# Fitting a nanobody to a DUF4440 protein

A lone aspartate sat among an arginine and two lysines on a helical face of our target, a bacterial DUF4440 domain-containing protein. Nearby ran a strand with backbone groups available for pairing. Every structure and binding effect here was computed, and none was measured.

The target: MRITRRHLAAAGALALATLPTIAPITARAESADEAAVRKAIDDLSKAMLAADKAKLEALVADQLSYGHSAGRLETKKEFVDVIAGKKTIYKSITLNEPTVSVVGNNAIARHVFVVETETDGKPSQAKVGVMQVWVKDGGNWKLLARQAFRTS

The starting nanobody: QVQLVESGGGLVQAGGSLRLSCAASGFTFSDYYMGWYRQAPGKEREFVAAIGGTVKIIYYADSVKGRFTISRDNAKNTVYLQMNSLKPEDTAVYYCAVASSGAITRASAVDYWGQGTQVTVSS

Structure prediction before any mutation:
């Protein structure tokens, strides 16, 4: 909105020239959507630790594409069945340096994923980079895509 | 009643190391984010590091990345801050912090504070 016409209408108006005050730089406030995505990431990780089928299904989109660092892809059914059926058991999950960027109904999340697992009784450890895409569906954030990649 | 007791502060030369501990009681420790803040004289309290409960989601302030390591022992209800390569700019009172979420990186979202422990880094 241009203000020049309204400010010029008042007869005898005093235009005080104010120098812009340099406001201190404040930390950016986390949006409600950023907070919700961060909570969904935490909830998904907890559901993986607990092998909780219902929560895993609620937190991922039907169209999920779940990529592992070696290139294997899982659908929603495959991702849920492997964890809820305890073929792979997550013993610990650490997410380092997480970031979340919300763009409309989409979010990009990144972190370093450090895990201890057992698959068919065989222990394993992994440290991989992760990118995730989350989508807001019916007011709830759901994981649409996850890709792991080697960081070294 | 929530209690957070910091220890391990002191005087150290630049380049040295200290390990801070925070013993927690009065809540289900593994359900909460734990963190560290610091406050230098005449400055606002600033975020240092935080770690999630059962899922260890870990945050660092840019100024401490690569030098400080946060960890926790849920069996001992204790959070730690290993501080390496200390600089005079790290001189502050360090506070243990508790929050229900990863919003702990903002002071306004902290639910409970410890009493603080002094860290002094001499040149």
């Amino acid at each position: 909105m241009r203000i020049t016409r309204r400010h010029l209408a008042a007869a005898g108006a005093l235009a005080l020239a104010t120098l812009p005050t340099i406001a201190p730089i404040t930390a950016r406030a986390e949006s409600a959507d950023e907070a919700a995505v961060r909570k969904a990431i935490d909830d998904l990780s907890k559901a993986m630790l607990a092998a909780d089928k219902a929560k895993l299904e609620a937190l991922v989109a039907d169209q999920l594409s779940y990529g592992h660092s070696a290139g294997r892809l899982e659908t929603k059914k495959e991702f849920v069945d492997v964890i809820a059926g305890k073929k792979t058991i997550y013993k610990s999950i650490t997410l380092n340096e997480p970031t979340v960027s919300v763009v409309g109904n989409n979010a990009i999340a990144r972190h370093v994923f450090v895990v201890e697992t057992e698959t068919d009784g065989k222990p394993s450890q992994a440290k991989v980079g992760v990118m995730q895409v989350w989508v807001k569906d019916g007011g709830n954030w759901k994981l649409l895509a996850r890709q792991a990649f080697r960081t070294s | 009643q929530v209690q957070l007791v910091e220890s391990g502060g002191g005087l150290v030369q630049a380049g040295g190391s200290l390990r801070l501990s925070c013993a927690a009681s009065g809540f289900t420790f593994s359900d909460y984010y734990m963190g560290w803040y610091r406050q230098a004289p005449g400055k606002e309290r600033e975020f240092v590091a935080a770690i999630g409960g059962t899922v260890k989601i870990i945050y660092y302030a840019d100024s401490v990345k690569g030098r400080f390591t946060i960890s926790r022992d849920n069996a001992k209800n204790t959070v730690y801050l290993q501080m390496n390569s200390l600089k005079p700019e790290d001189t502050a009172v360090y506070y243990c912090a508790v929050a229900s979420s990863g919003a702990i990186t903002r002071a306004s979202a902290v639910d409970y504070w410890g009493q603080g422990t002094q860290v002094t880094v001499s040149s």

Numbering is sequential along each chain and follows no antibody scheme. At the start, the binder's CDR2 paired with the target's strand, with backbone hydrogen bonds from K56 to target I93 and L95, and from I58 to target L95 and E97. Binder V55 and I57 reached toward the helical face.

## 1. I57F

With I57F in CDR2, predicted affinity fell sharply. The isoleucine had rested against target D42, L95 and P98, where helix, strand and loop met, and the mutant could not be placed reliably. A rigid aromatic ring was probably too large for that space.

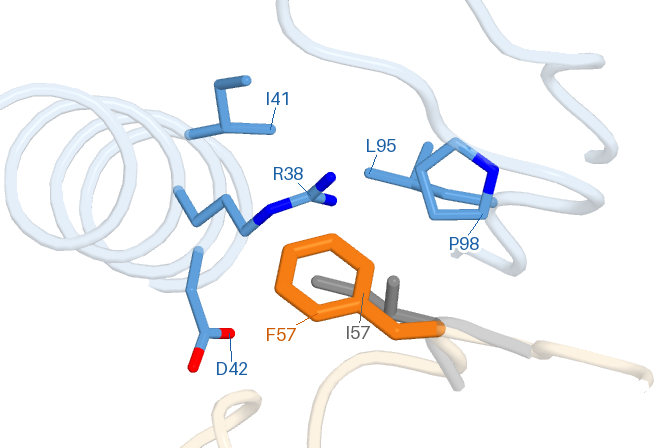
Binder I57F overlaid on the parent's pose near target R38, I41, D42, L95 and P98, with the old side chain gray, the new one orange and target residues blue. Dashes in these pictures mark polar contacts in a single prediction; the discussion ignores those that don't recur across predictions.

## 2. Y33H, V55S and R106L

Combining Y33H, V55S and R106L, one in each CDR, greatly reduced predicted binding. Binder V55 had pressed against target S45, K46 and I93, whereas Y33 and R106 only grazed the target. No dependable pose emerged. Trading valine's nonpolar surface for a small hydroxyl was a plausible cause, though not an isolated one.

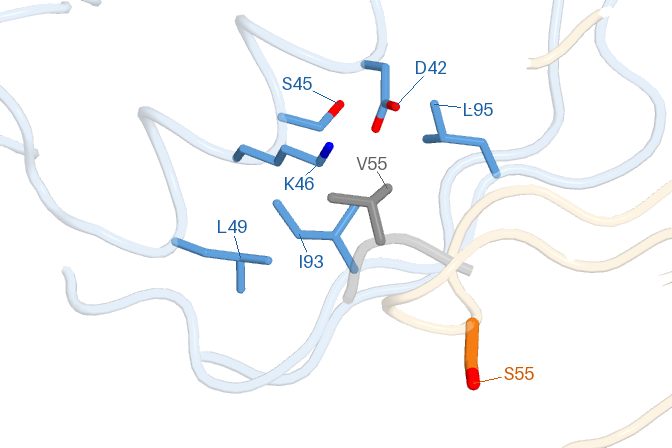
Binder V55S overlaid on the parent's pose, with target S45, K46, L49 and I93.

## 3. T54Q

T54Q in CDR2 raised predicted affinity substantially, and this design became the parent. Both side chains merely brushed target K46 and L49, so local contacts did not explain the gain. Elsewhere, binder Y33 gained a hydrogen bond and packing with target D42, while target E97 lost its backbone bond to binder I58 and its salt bridge to binder K65. The benefit may have been indirect, through better seating against the helix.

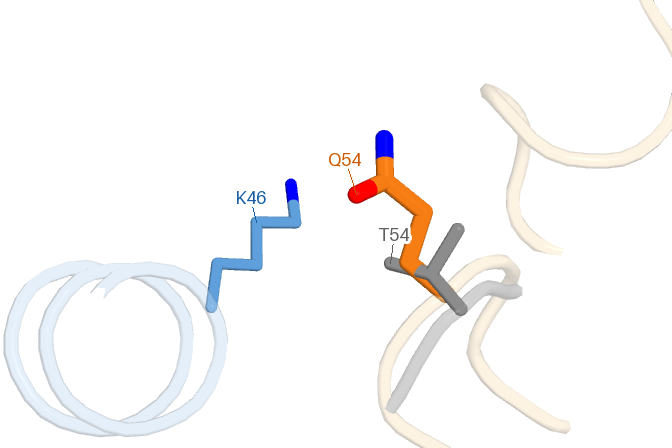
Binder T54Q beside target K46.

## 4. K56P

K56P made the design far less likely to bind, by the model. The lysine's backbone had paired with target I93 and L95, and the mutant found no convincing pose. Proline lacks an amide hydrogen and constrains the backbone, so it probably disrupted that pairing.

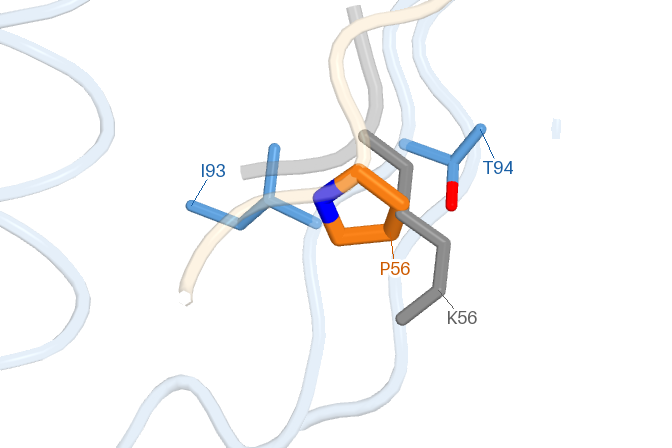
Binder K56P with target I93 and T94.

## 5. K56Y and R106A

Predicted binding improved with K56Y and R106A, and both were carried forward. Binder Y56 kept the backbone bonds to target I93 and L95 and still lay against T94, perhaps offering it a broader surface. In CDR3, alanine gave up the arginine's hydrogen bond to the backbone of target E30. The pose moved, and binder Y33 lost its packing against target D42. Neither mutation could be credited alone.

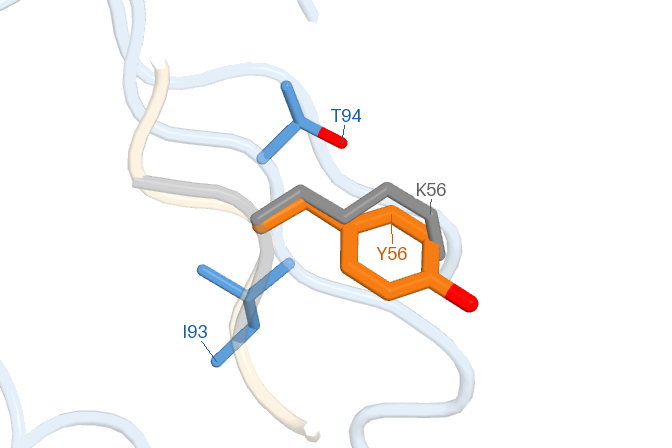
Binder K56Y with target I93 and T94.

## 6. Y56D, I58V and Y112D

The predicted effect of Y56D, I58V and Y112D was strongly negative. Binder Y56 and I58 had both covered target T94, while Y112 in CDR3 had no lasting contact. The mutant had no reliable placement, possibly because both residues over the threonine shrank and one became charged.

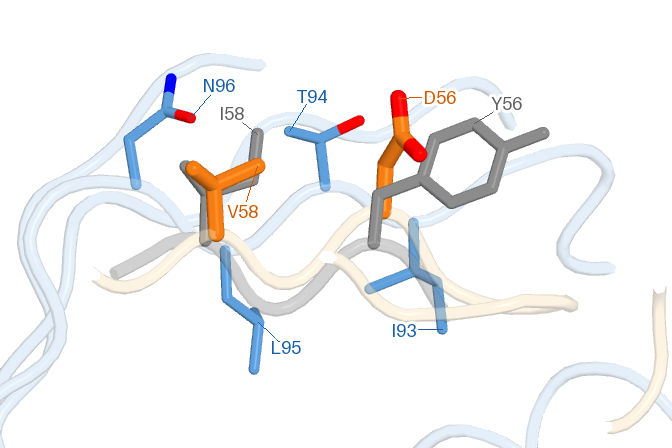
Binder Y56D and I58V along target I93, T94, L95 and N96.

## 7. G26Y, Y56N and I58L

G26Y, Y56N and I58L together sent predicted affinity steeply down. Binder G26 in CDR1 had no stable contact, so suspicion fell on the pair over target T94, where asparagine removed a ring and leucine moved a branch point. Without a trustworthy pose, that remained an inference.

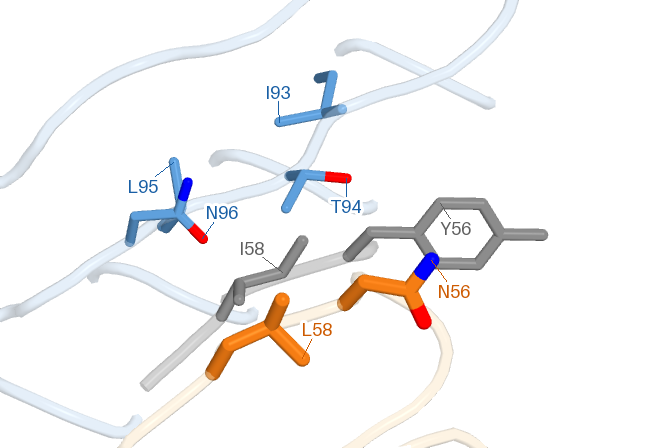
Binder I58L and Y56N along target I93, T94, L95 and N96.

## 8. Y32W and Y56I

Pairing Y32W with Y56I left predicted binding much reduced. Binder Y32 in CDR1 had made no persistent contact, while Y56 had lain along the target strand. The mutant's placement was uncertain. Isoleucine, branched close to the backbone, may have fitted poorly over target T94, though the bulky tryptophan could also have contributed.

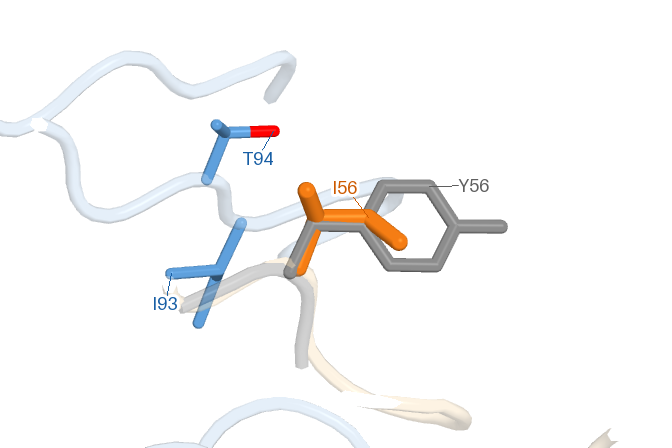
Binder Y56I with target I93 and T94.

## 9. A103N

A103N in CDR3 left predicted binding essentially unchanged, and the parent was retained. Alanine had no regular partner, and asparagine only skimmed target E30, presumably too lightly to matter.

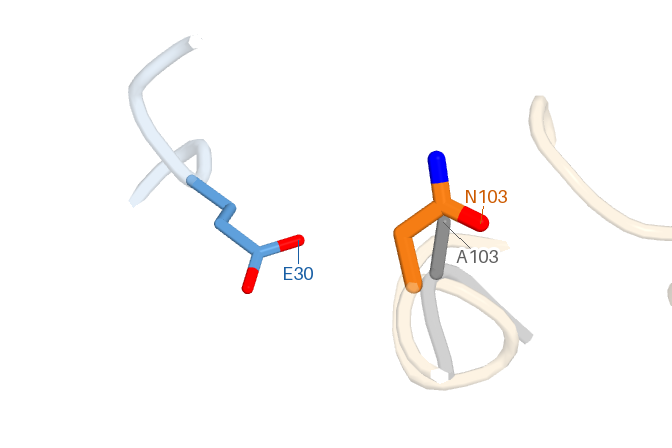
Binder A103N near target E30.

## 10. G26L, Y56F and Y59F

Predicted affinity decreased greatly with G26L, Y56F and Y59F. The binder's two tyrosines had rested on target T94 and P98, respectively, and G26 had no steady partner. Both rings survived, yet no clear pose did, which the contacts did not explain. Losing a flexible glycine in CDR1 was one possible cause.

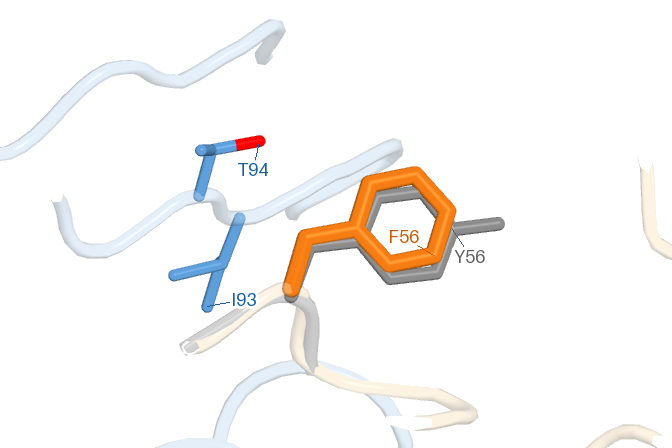
Binder Y56F with target I93 and T94.

## 11. I58S, Y59N and Y112F

With I58S, Y59N and Y112F, the model judged binding far less likely. Binder I58 had packed against target T94 and Y59 against target P98, while Y112 had no consistent contact. The mutant could not be positioned with confidence. Serine's lack of nonpolar bulk at 58 was a candidate cause, but the mutations came together.

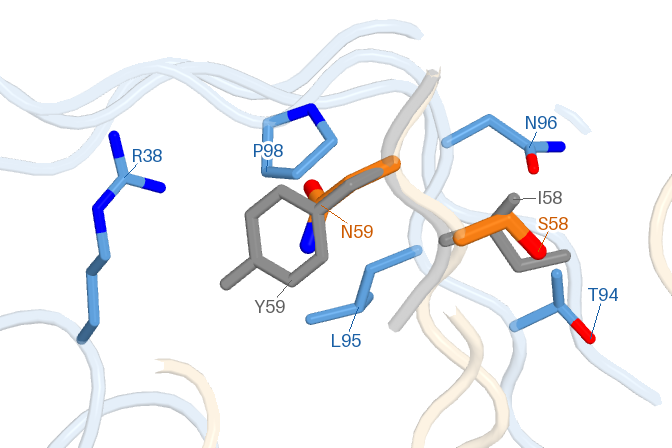
Binder I58S and Y59N overlaid on the parent's pose, with target R38, T94, L95, N96 and P98.

## 12. I58T

I58T alone had a large negative predicted effect. Threonine kept the backbone bond to target L95 and added a hydrogen bond to target N96, but lost the packing against T94. Apparently a new polar contact could not replace isoleucine's hydrophobic bulk.

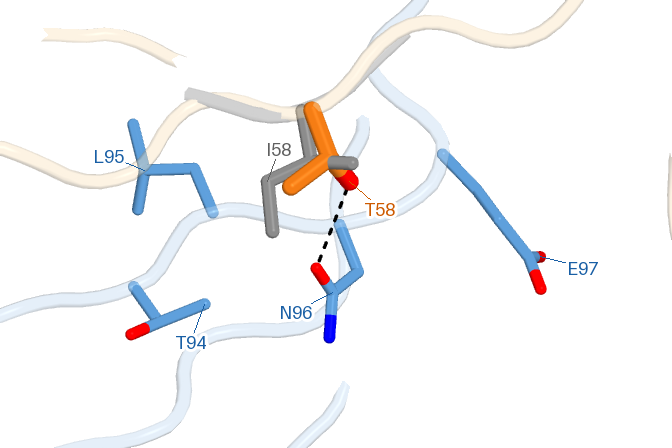
Binder I58T with target T94, L95, N96 and E97.

## 13. V55S, Y59E and S108Q

V55S, Y59E and S108Q cut predicted affinity severely. In the parent, binder V55 nestled among target S45, K46, L49, I93 and L95, Y59 met target P98, and S108 in CDR3 had no lasting contact. No credible pose remained. Serine probably suited the valine's largely nonpolar niche poorly, although, as in design 2, it was not tested alone.

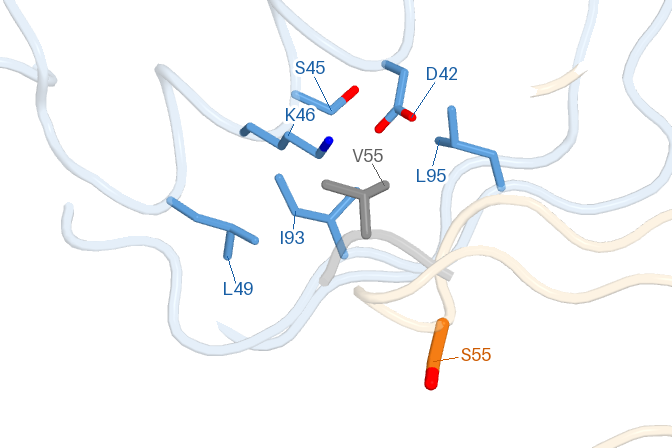
Binder V55S overlaid on the parent's pose, with target S45, K46, L49, I93 and L95.

## 14. Y56R and Y59N

After Y56R and Y59N, predicted affinity stayed about level, so the parent stood. Arginine preserved the strand pairing and the packing against target T94, plausibly through its long aliphatic stem. Asparagine still met target P98, and binder I58 regained its backbone bond to target E97. In this combination, then, neither position required a ring, which pointed further toward I58S as the problem in design 11.

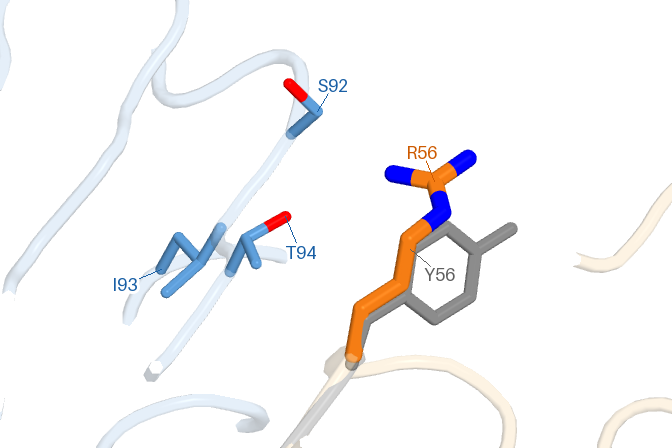
Binder Y56R with target S92, I93 and T94.

## 15. Y32H, Y33W and I57V

Y32H, Y33W and I57V increased predicted affinity, giving a new parent. Binder W33 hydrogen-bonded to target D42, as tyrosine had, and also packed against it. The smaller V57 let go of that aspartate but kept target L95 and P98, while binder position 32 still had no steady partner. Valine may have made room for the indole, although no mutation was isolated.

The pose also shifted. Binder Q54 and S100 engaged target K46, and binder S101 met target K39. In exchange, binder V55 left target K46, and binder I58 lost its backbone bond to target L95.

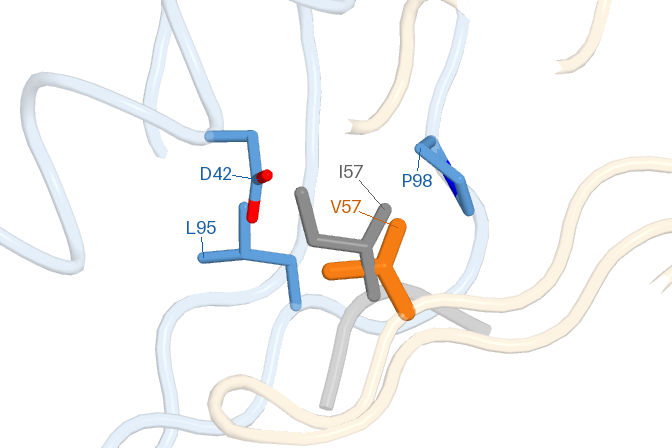
Binder I57V with target D42, L95 and P98.

## 16. A106F

A106F in CDR3 strongly reduced predicted binding. Alanine had scarcely reached target A35, whereas phenylalanine packed against target A32 and A35. The added contact did not explain the loss, though accommodating a ring might have strained the loop.

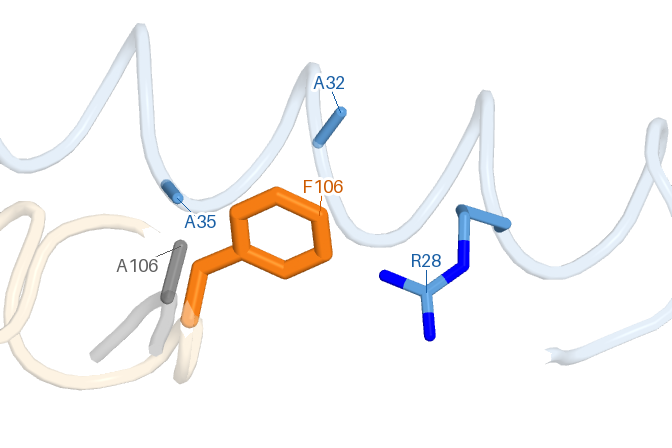
Binder A106F with target R28, A32 and A35.

## 17. I58H

With I58H, predicted affinity fell a long way. Both residues only grazed target P98, but the pose moved. Direct contacts offered little explanation, and isoleucine may also have supported the shape of CDR2 itself.

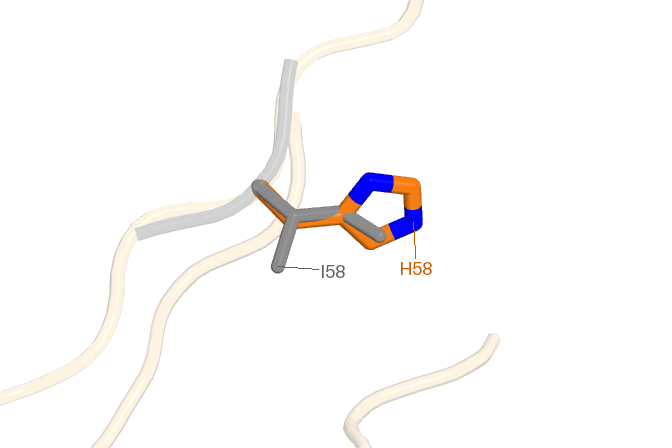
Binder I58H, with no target residue close enough to be drawn.

## What this target wants

The best design was number 15, whose predicted binding was far better than the starting nanobody's. It carried Y32H, Y33W, T54Q, K56Y, I57V and R106A.

Its sequence: QVQLVESGGGLVQAGGSLRLSCAASGFTFSDHWMGWYRQAPGKEREFVAAIGGQVYVIYYADSVKGRFTISRDNAKNTVYLQMNSLKPEDTAVYYCAVASSGAITAASAVDYWGQGTQVTVSS

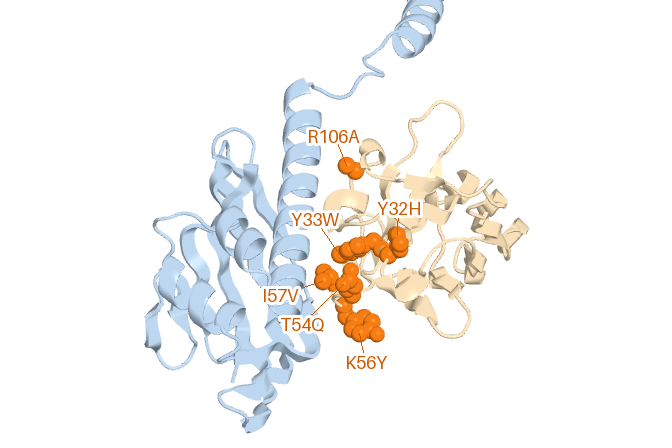
The final complex, with the target pale blue, the binder pale orange and side chains that differ from the start as orange spheres.

Along the target's strand, the predictions favored backbone pairing from binder position 56 to target I93 and L95, with tyrosine or a long side chain such as arginine over T94. On either side they favored compact hydrophobic residues at binder 55 and 57. Isoleucine remained the preferred residue at 58, while tyrosine at 59 lay against target R38 and P98.

On the helical face, the predictions favored binder Q54 beside target K46, and an aromatic hydrogen-bond donor at binder 33 facing that lone aspartate, D42. Small CDR3 residues, S100 to A103 and T105, completed the contacts with target R38, K39, D42 and K46.

In the binder, the predictions argued against proline at 56, phenylalanine at 57 or 106, polar replacements at 58 and, less certainly, serine at 55 or short polar side chains at 56.